A binder at this site had to recognize two kinds of surface at once: a helix that mixes nonpolar side chains with polar and charged ones, and a short strand that offers backbone hydrogen bonds and follows an acidic loop. The target was a GspG C-terminal domain-containing protein of the type II secretion system of Oceanidesulfovibrio indonesiensis, and the binder was a nanobody of 117 residues.

Target: MMQSFVTKLLALGLSLGLIAGNAEDIERFYHEVTAQTLYVVSAMDMRNIGMMLDYEYVRTGRYPDKSRFEDWMRKTFKENQSRELALDVWGTPWEYSTSAKGKTFRLVSAGPDTLHGTDDDLVYTGP

Starting nanobody: QVQLVESGGGLVQSGDSLRLSCTASGRIFGNDFMGWYRQAPGKRRELVADIVGGVFINYADSVKGRFTISRDNTKDTVYLQMNSLKPEDTAVYYCNAYIIKGGESYWGKGTQVTVSS

Predicted complex (target, then binder):
Amino acid sequence: MMQSFVTKLLALGLSLGLIAGNAEDIERFYHEVTAQTLYVVSAMDMRNIGMMLDYEYVRTGRYPDKSRFEDWMRKTFKENQSRELALDVWGTPWEYSTSAKGKTFRLVSAGPDTLHGTDDDLVYTGP
Amino acid sequence: QVQLVESGGGLVQSGDSLRLSCTASGRIFGNDFMGWYRQAPGKRRELVADIVGGVFINYADSVKGRFTISRDNTKDTVYLQMNSLKPEDTAVYYCNAYIIKGGESYWGKGTQVTVSS
């Protein structure tokens, strides 16, 4: 459904660009639409992970330790859809940490540049 | 900086409806979460509903089918229509905006919803 919408927007952009005769504008339009979609999908993924982390906190009194995060993710989402959640939408492993008492968490996507610690990092924290 | 102002809370009876609204001022980006959380006495604040990227909506299981989140396409305002209210829905309801780039969260002051039996 979202892919069909993106495809329709791309077709419109291509048609308008051919009328105007500007291939660079068509490419820029495609990149803008694609980038916006990936940000939204990343936000959804991070919120879903955060909600399941909060559920674990309610059940056990603690967020999973950093060392157990990857196994926890695999067990929690193993039957989940065709999309893999071990990596962010740009193909980079999540960065995950907790406070010393396990009472807060921080989940980080490196964003489009695939480099942690830069301005395009996406950050989700809890509780 | 974002400021959030809630309105619409009150005291109602079981089965009644209420509509909460939240208006954001300041910079809001299209990839942000906007939504509603609630906190009953002695409990953790919990997500009730949010809208992500203007298109994707999520509800807590306890309110699904009874509550509807919506956004005014001409304003930075989100609404929570609460139908078939139950005493279990009694809580302070908070508007939230979360800016995922850099991880900044903004909260309103909250509005009390009390549902009597």

Every structure and every verdict on binding came from computation, with nothing measured. Residues are numbered sequentially along each chain, without an antibody numbering scheme.

At the outset, the nanobody's CDR1 and CDR2 faced the target's helix around Tyr39 to Arg47, while CDR3 lay along the target's strand from Leu122 to Thr125. Each mutant was made from the current lead, the best design up to that point, and compared with it.

## Mutant 1: position 100

With isoleucine 100 to tryptophan in place, the binder was predicted to underperform the starting design by a wide margin. This CDR3 isoleucine had nestled against the target's Ala43, Met46 and Leu122, and its backbone had hydrogen-bonded to that of Val123. The mutant yielded no reliable model of the complex. An indole was probably too large for this junction of helix and strand.

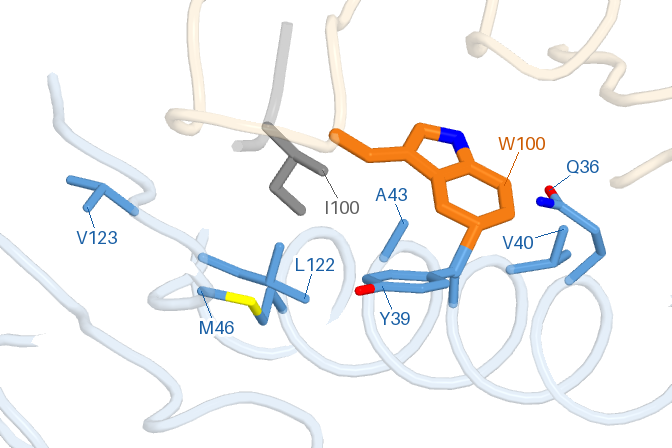
Isoleucine 100 to tryptophan near the target's Ala43, Met46, Leu122 and Val123, with the old side chain gray, the new one orange and target residues blue. The close-ups each come from a single predicted structure, whose polar contacts are dashed; only those that persist from model to model count as bonds in the text.

## Mutant 2: positions 57 and 101

Isoleucine 57 to glutamine, together with lysine 101 to valine, was computed to enhance affinity. Neither residue at CDR2 position 57 made lasting contact with the target. In CDR3, lysine had only grazed the target's Tyr39, Asp121 and Leu122, whereas valine settled against Leu122, although the binder's Ile100 lost touch with Ala43. A compact nonpolar group plausibly suited the leucine better than a flexible charged one, but the two mutations were not separated here. Both were carried forward.

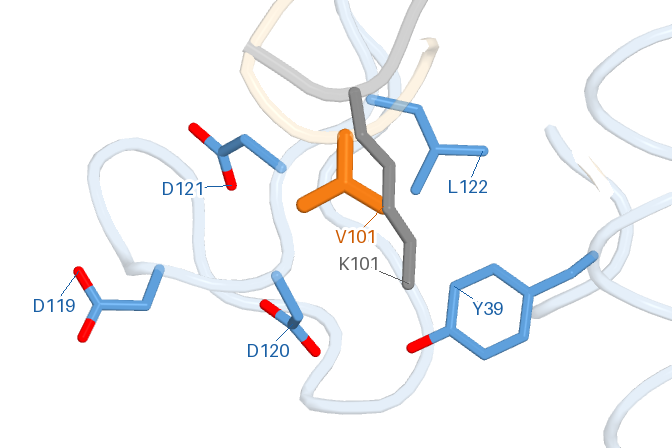
Lysine 101 to valine, with the target's Tyr39 and Asp119 to Leu122.

## Mutant 3: positions 98 and 103

The mutant combining tyrosine 98 to leucine with glycine 103 to alanine was predicted to be a much weaker binder than the current lead. In CDR3, Tyr98 had rested against the target's Tyr124 and hydrogen-bonded to the Val123 backbone, while Gly103 had merely brushed Val123. No dependable binding geometry emerged. Leucine cannot supply that side-chain hydrogen bond, and alanine may have restricted the loop, so either could have been responsible.

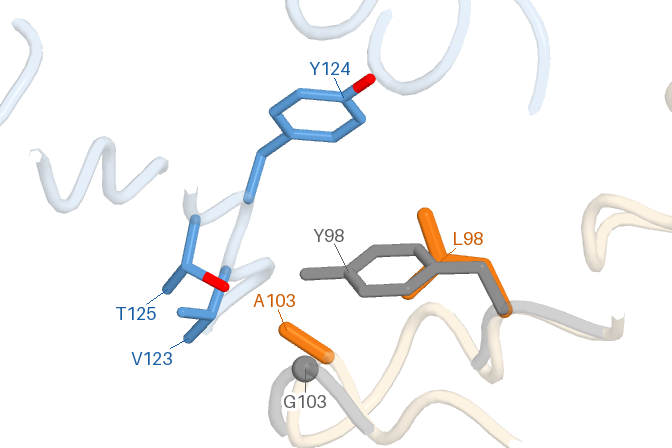
Tyrosine 98 to leucine and glycine 103 to alanine, overlaid on the earlier pose beside the target's Val123 to Thr125.

## Mutant 4: positions 102 and 103

Glycine 102 to arginine and glycine 103 to phenylalanine, set against the current lead, gave far weaker predicted binding. The binder's Gly102 had formed a backbone-to-backbone hydrogen bond with the target's Asp121, and the mutant could not be placed with confidence. Arginine might seem a natural partner for an acidic loop, but two large side chains may have disrupted a turn that relied on glycine's flexibility.

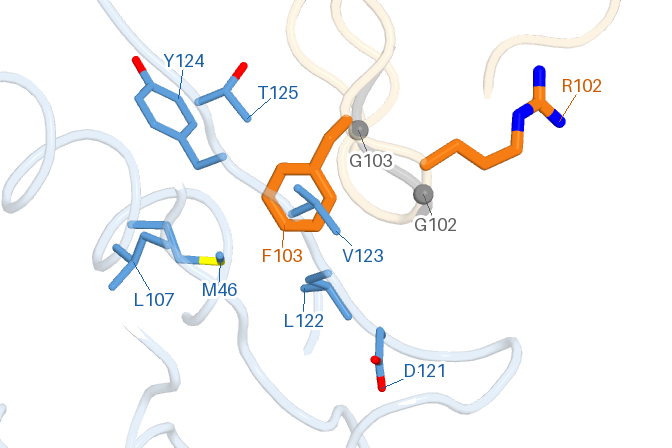
Glycine 102 to arginine and glycine 103 to phenylalanine, overlaid on the earlier pose near the target's Asp121 to Thr125.

## Mutant 5: positions 57 and 98

With glutamine 57 to isoleucine and tyrosine 98 to arginine, the binder roughly matched the current lead in predicted affinity. Position 57 again stayed clear of the target. Arg98 kept the contact with the target's Tyr124 and hydrogen-bonded to the backbone of Thr125 instead of Val123, while the binder's framework Arg44 gained contact with the target's Tyr57. A long, flat-ended hydrogen-bond donor could apparently stand in for tyrosine. Neither mutation was kept.

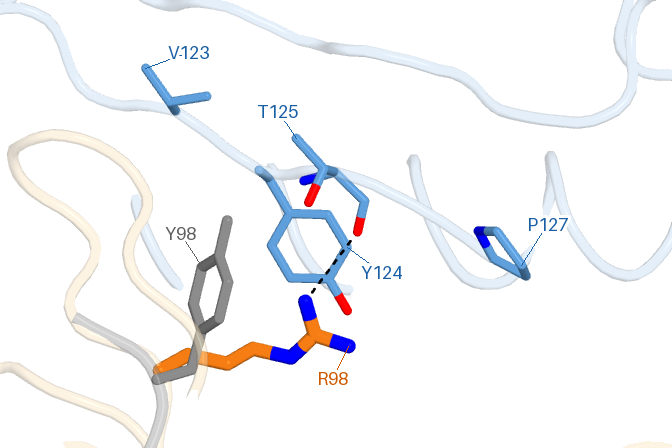
Tyrosine 98 to arginine, with the target's Val123, Tyr124, Thr125 and Pro127.

## Mutant 6: positions 33 and 53

Phenylalanine 33 to tyrosine, paired with glycine 53 to lysine, sharply reduced the computed affinity. Phe33 in CDR1 had lain against the target's Ala43 and Arg47, and Gly53 in CDR2 had skimmed Val40. The modelled complex became too uncertain to interpret. Burying a hydroxyl could have been costly, as could placing a lysine beside a nonpolar part of the helix.

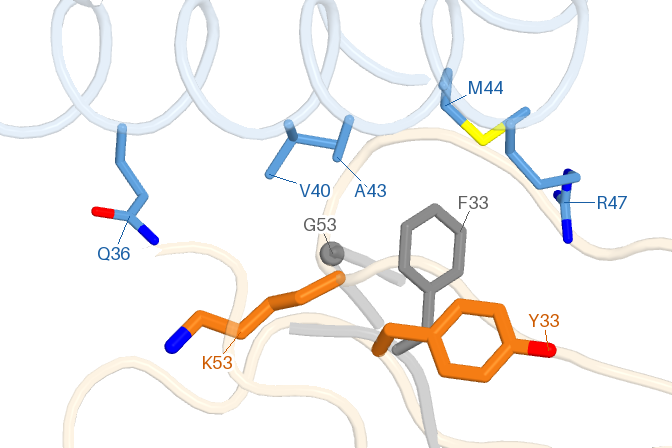
Phenylalanine 33 to tyrosine and glycine 53 to lysine, overlaid on the earlier pose near the target's Val40, Ala43 and Arg47.

## Mutant 7: positions 98 and 103

The mutant carrying tyrosine 98 to valine and glycine 103 to tryptophan was a far weaker binder in the prediction, and no credible pose was found. Valine lacks both tyrosine's reach toward the target's Tyr124 and its hydroxyl for the Val123 backbone. Tryptophan also added bulk where glycine had only just met Val123, so the cause remained ambiguous.

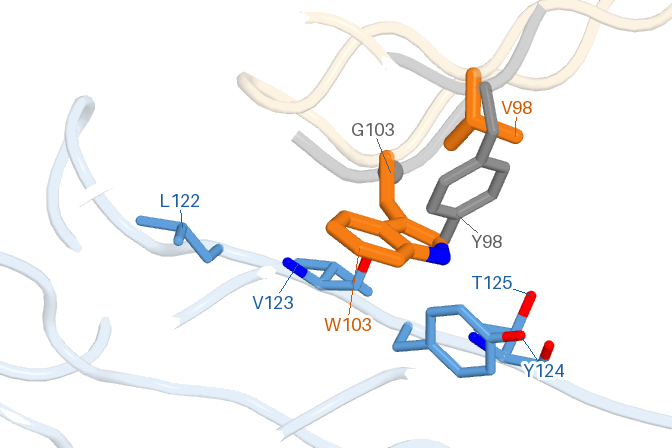
Tyrosine 98 to valine and glycine 103 to tryptophan, overlaid on the earlier pose beside the target's Leu122 to Thr125.

## Mutant 8: positions 98 and 102

For tyrosine 98 to tryptophan with glycine 102 to asparagine, the comparison with the current lead predicted much weaker binding. The mutant's placement was unreliable. Tryptophan is aromatic and can donate a hydrogen bond, but its geometry may not have suited the target's Val123 and Tyr124. Asparagine could equally have disturbed the backbone pairing with Asp121.

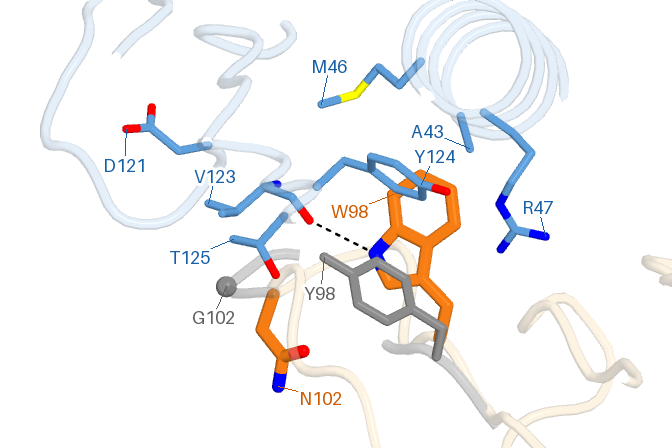
Tyrosine 98 to tryptophan and glycine 102 to asparagine, with the target's Asp121 and Val123 to Thr125.

## Mutant 9: position 102

With glycine 102 to tryptophan alone, the binder was predicted to fall far below the current lead. The backbone hydrogen bond to the target's Asp121 gave way to a complex with no well-defined arrangement. This single mutation was therefore sufficient for the loss. Together with the arginine and asparagine mutants, it suggested that the turn needed glycine's small size or backbone freedom.

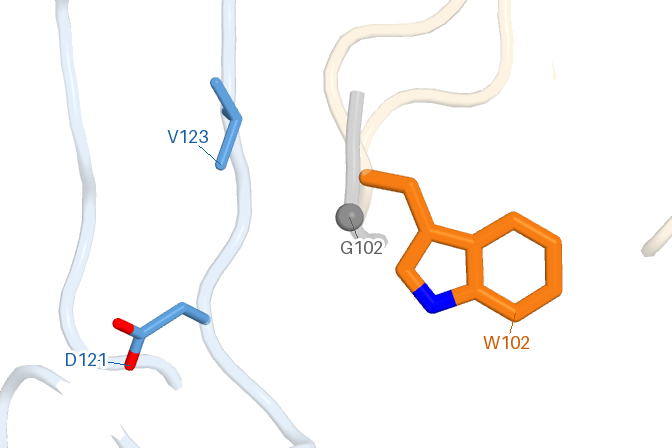
Glycine 102 to tryptophan, overlaid on the earlier pose beside the target's Asp121 and Val123.

## Mutant 10: positions 33 and 98

Phenylalanine 33 to leucine, combined with tyrosine 98 to phenylalanine, was strongly affinity-reducing in the computation and left no trustworthy pose. Both mutations looked conservative, yet one removed the flat ring lying against the target's Ala43 and Arg47, and the other removed the hydroxyl that bonded to the Val123 backbone. Their separate costs could not be told apart.

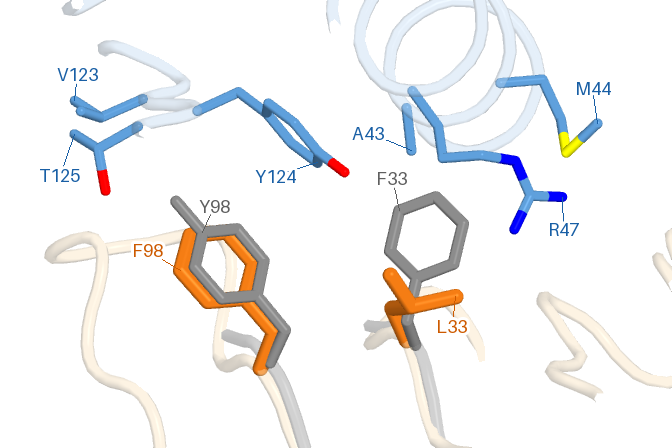
Phenylalanine 33 to leucine and tyrosine 98 to phenylalanine, overlaid on the earlier pose near the target's Ala43, Arg47, Val123 and Tyr124.

## Mutant 11: position 56

The glycine mutant at position 56, phenylalanine 56 to glycine, was predicted to be a stronger binder than the current lead. The CDR2 ring had covered the target's Val40 and Met44. Without it, the backbone at position 56 hydrogen-bonded to the target's Arg47. The binder's Ile100 also regained Ala43, while its Asn31 lost Val40. Removing the ring probably let the loop sit closer to the helix, trading nonpolar contact for a well-placed polar one. This mutant became the current lead.

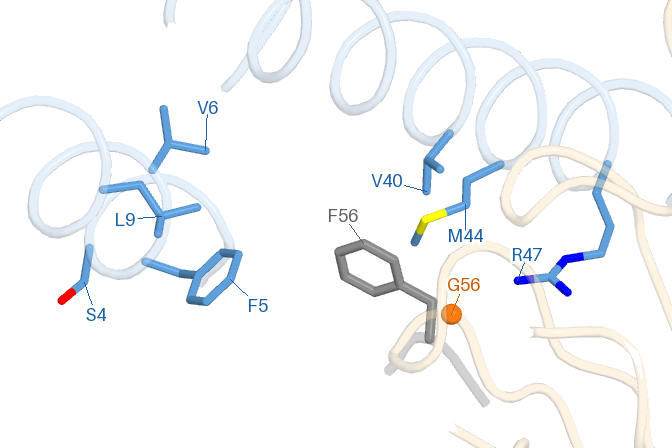
Phenylalanine 56 to glycine, with the target's Val40, Met44 and Arg47.

## Mutant 12: positions 31 and 52

Asparagine 31 to valine and valine 52 to tryptophan, compared with the current lead, bound far more weakly in the prediction. In CDR1, position 31 lost its hold on the target's Tyr39. In CDR2, tryptophan kept valine's contact with Met44 and added Val40. The binder's Asn58, Ile100 and Val101 also picked up the target's Met51, Met46 and Tyr39, respectively. These gains made so large a loss hard to explain from contacts alone.

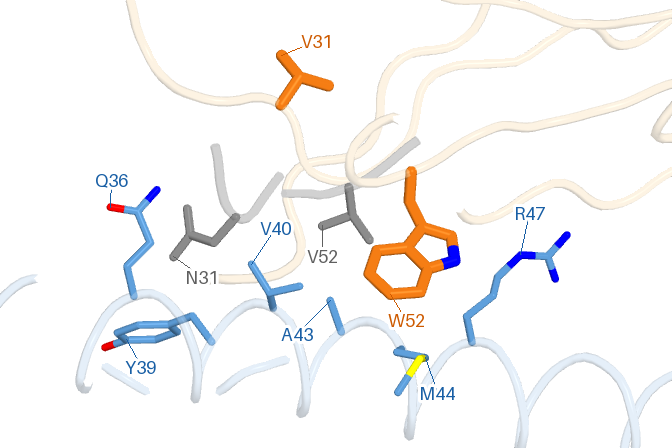
Asparagine 31 to valine and valine 52 to tryptophan, with the target's Tyr39, Val40 and Met44.

## Mutant 13: positions 30 and 31

With glycine 30 to serine and asparagine 31 to tyrosine, the binder was predicted to outperform the current lead. Where asparagine had met only the target's Tyr39, tyrosine spread across Gln36, Tyr39 and Val40. Position 30 remained marginal, with serine grazing Gln36 as well as Val40, and the binder's Val101 gained the target's Asp120. The broad ring against the helix was the likelier source of the improvement, though it was not tested alone. Both mutations were carried forward.

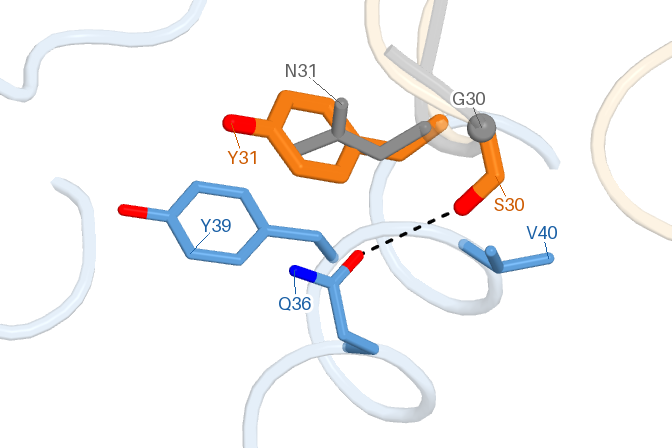
Glycine 30 to serine and asparagine 31 to tyrosine, with the target's Gln36, Tyr39 and Val40.

## Mutant 14: position 98

Tyrosine 98 to glutamate lowered the predicted affinity. Tyrosine had touched the target's Val123 and Tyr124 and hydrogen-bonded to the Val123 backbone. Glutamate made no persistent contact, and a new one between the binder's Ile100 and the target's Met46 did not compensate. Unlike tyrosine or arginine, a carboxylate cannot donate a hydrogen bond to a backbone carbonyl, which may explain the difference. Tyrosine was retained.

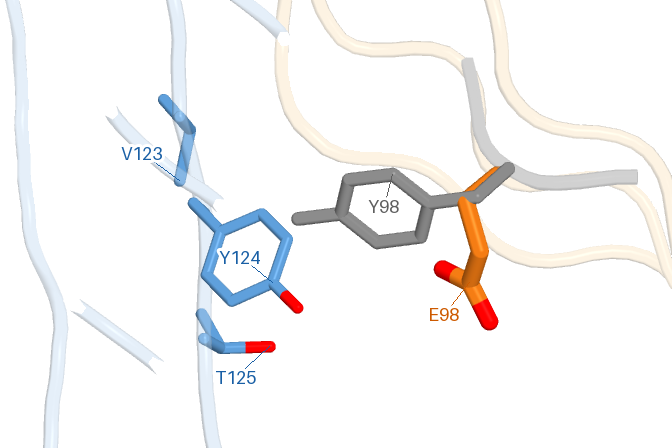
Tyrosine 98 to glutamate, with the target's Val123 to Thr125.

## Mutant 15: position 58

The asparagine 58 to isoleucine mutant was essentially no different from the current lead in computed binding. This CDR2 asparagine had lightly touched the target's Arg47 and Met51, and isoleucine leaned more firmly on Arg47. The added nonpolar contact apparently brought little net benefit, and it was not adopted.

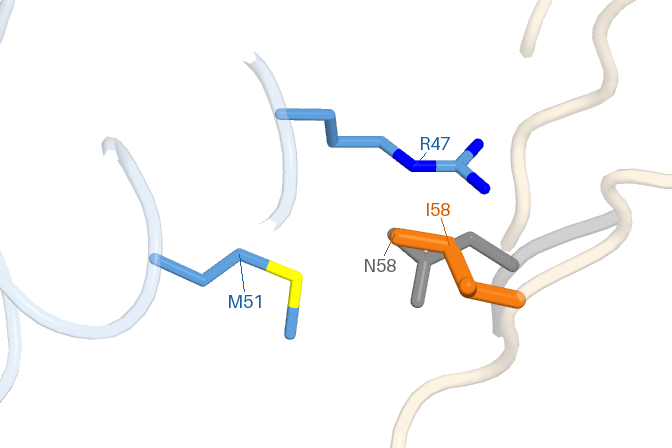
Asparagine 58 to isoleucine, with the target's Arg47 and Met51.

## Mutant 16: positions 50 and 56

Aspartate 50 to serine with glycine 56 to threonine was expected to bind much more weakly than the current lead, and no convincing complex was obtained. Both CDR2 residues had engaged the target's Arg47, Asp50 through a salt bridge and Gly56 through its backbone. Serine removed the countercharge, and threonine may have hindered the loop's close approach. Either could have loosened the hold on the arginine.

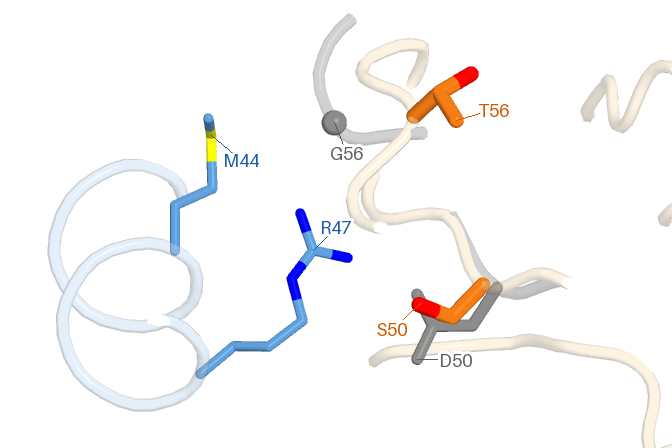
Aspartate 50 to serine and glycine 56 to threonine, overlaid on the earlier pose near the target's Met44 and Arg47.

## Mutant 17: positions 31 and 101

With tyrosine 31 to asparagine and valine 101 to lysine, both returns to starting residues, the binder fell far short of the current lead in predicted affinity. Asn31 still met the target's Tyr39 and Val40 but lost Gln36. Lys101 kept Leu122 and exchanged Asp120 for Tyr39, forming no salt bridge with the acidic loop. Since Ser30 and Gln57 remained, the result supported the value of Tyr31 and Val101 as a pair, without dividing the credit.

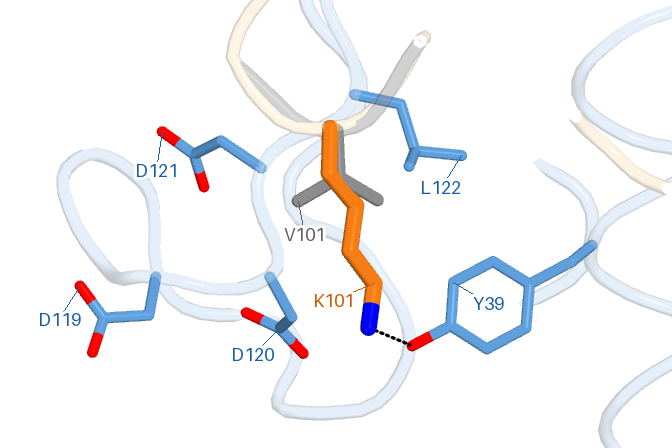
Valine 101 to lysine, with the target's Tyr39 and Asp119 to Leu122.

## What the target asked of a binder

The best design was mutant 13, which carried Ser30, Tyr31, Gly56, Gln57 and Val101. Its interface was modelled with confidence, and it was predicted to bind far better than the starting nanobody.

Final nanobody: QVQLVESGGGLVQSGDSLRLSCTASGRIFSYDFMGWYRQAPGKRRELVADIVGGVGQNYADSVKGRFTISRDNTKDTVYLQMNSLKPEDTAVYYCNAYIIVGGESYWGKGTQVTVSS

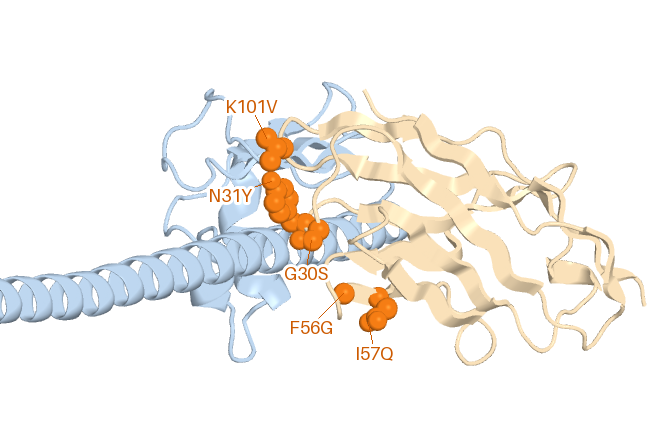
The final complex, with the target pale blue, the binder pale orange and side chains that differ from the start shown as orange spheres.

Along the target's helix, the predictions favored aromatic rings at binder positions 31 and 33, with tyrosine spanning Gln36, Tyr39 and Val40 and phenylalanine lying against Ala43 and Arg47. Val52 covered the target's Met44, while Asp50 and the backbone of Gly56 gave Arg47 its polar partners. Several of these preferences rested only on paired mutations.

Along the target's strand, they favored compact aliphatic residues at binder positions 100 and 101 against Leu122, with backbone pairing from Ile100 to Val123 and from Gly102 to Asp121. Position 98 appeared to need a side chain able to lie against Tyr124 and donate a hydrogen bond to the strand, as tyrosine and arginine did.

The predictions argued against tryptophan at positions 100 and 102, a carboxylate at 98 and the original ring at 56. Less directly, they discouraged replacing Gly103 or the charge of Asp50. Added bulk was favored only where the helix seemed to offer an open surface, and small residues where the binder's backbone had to come close.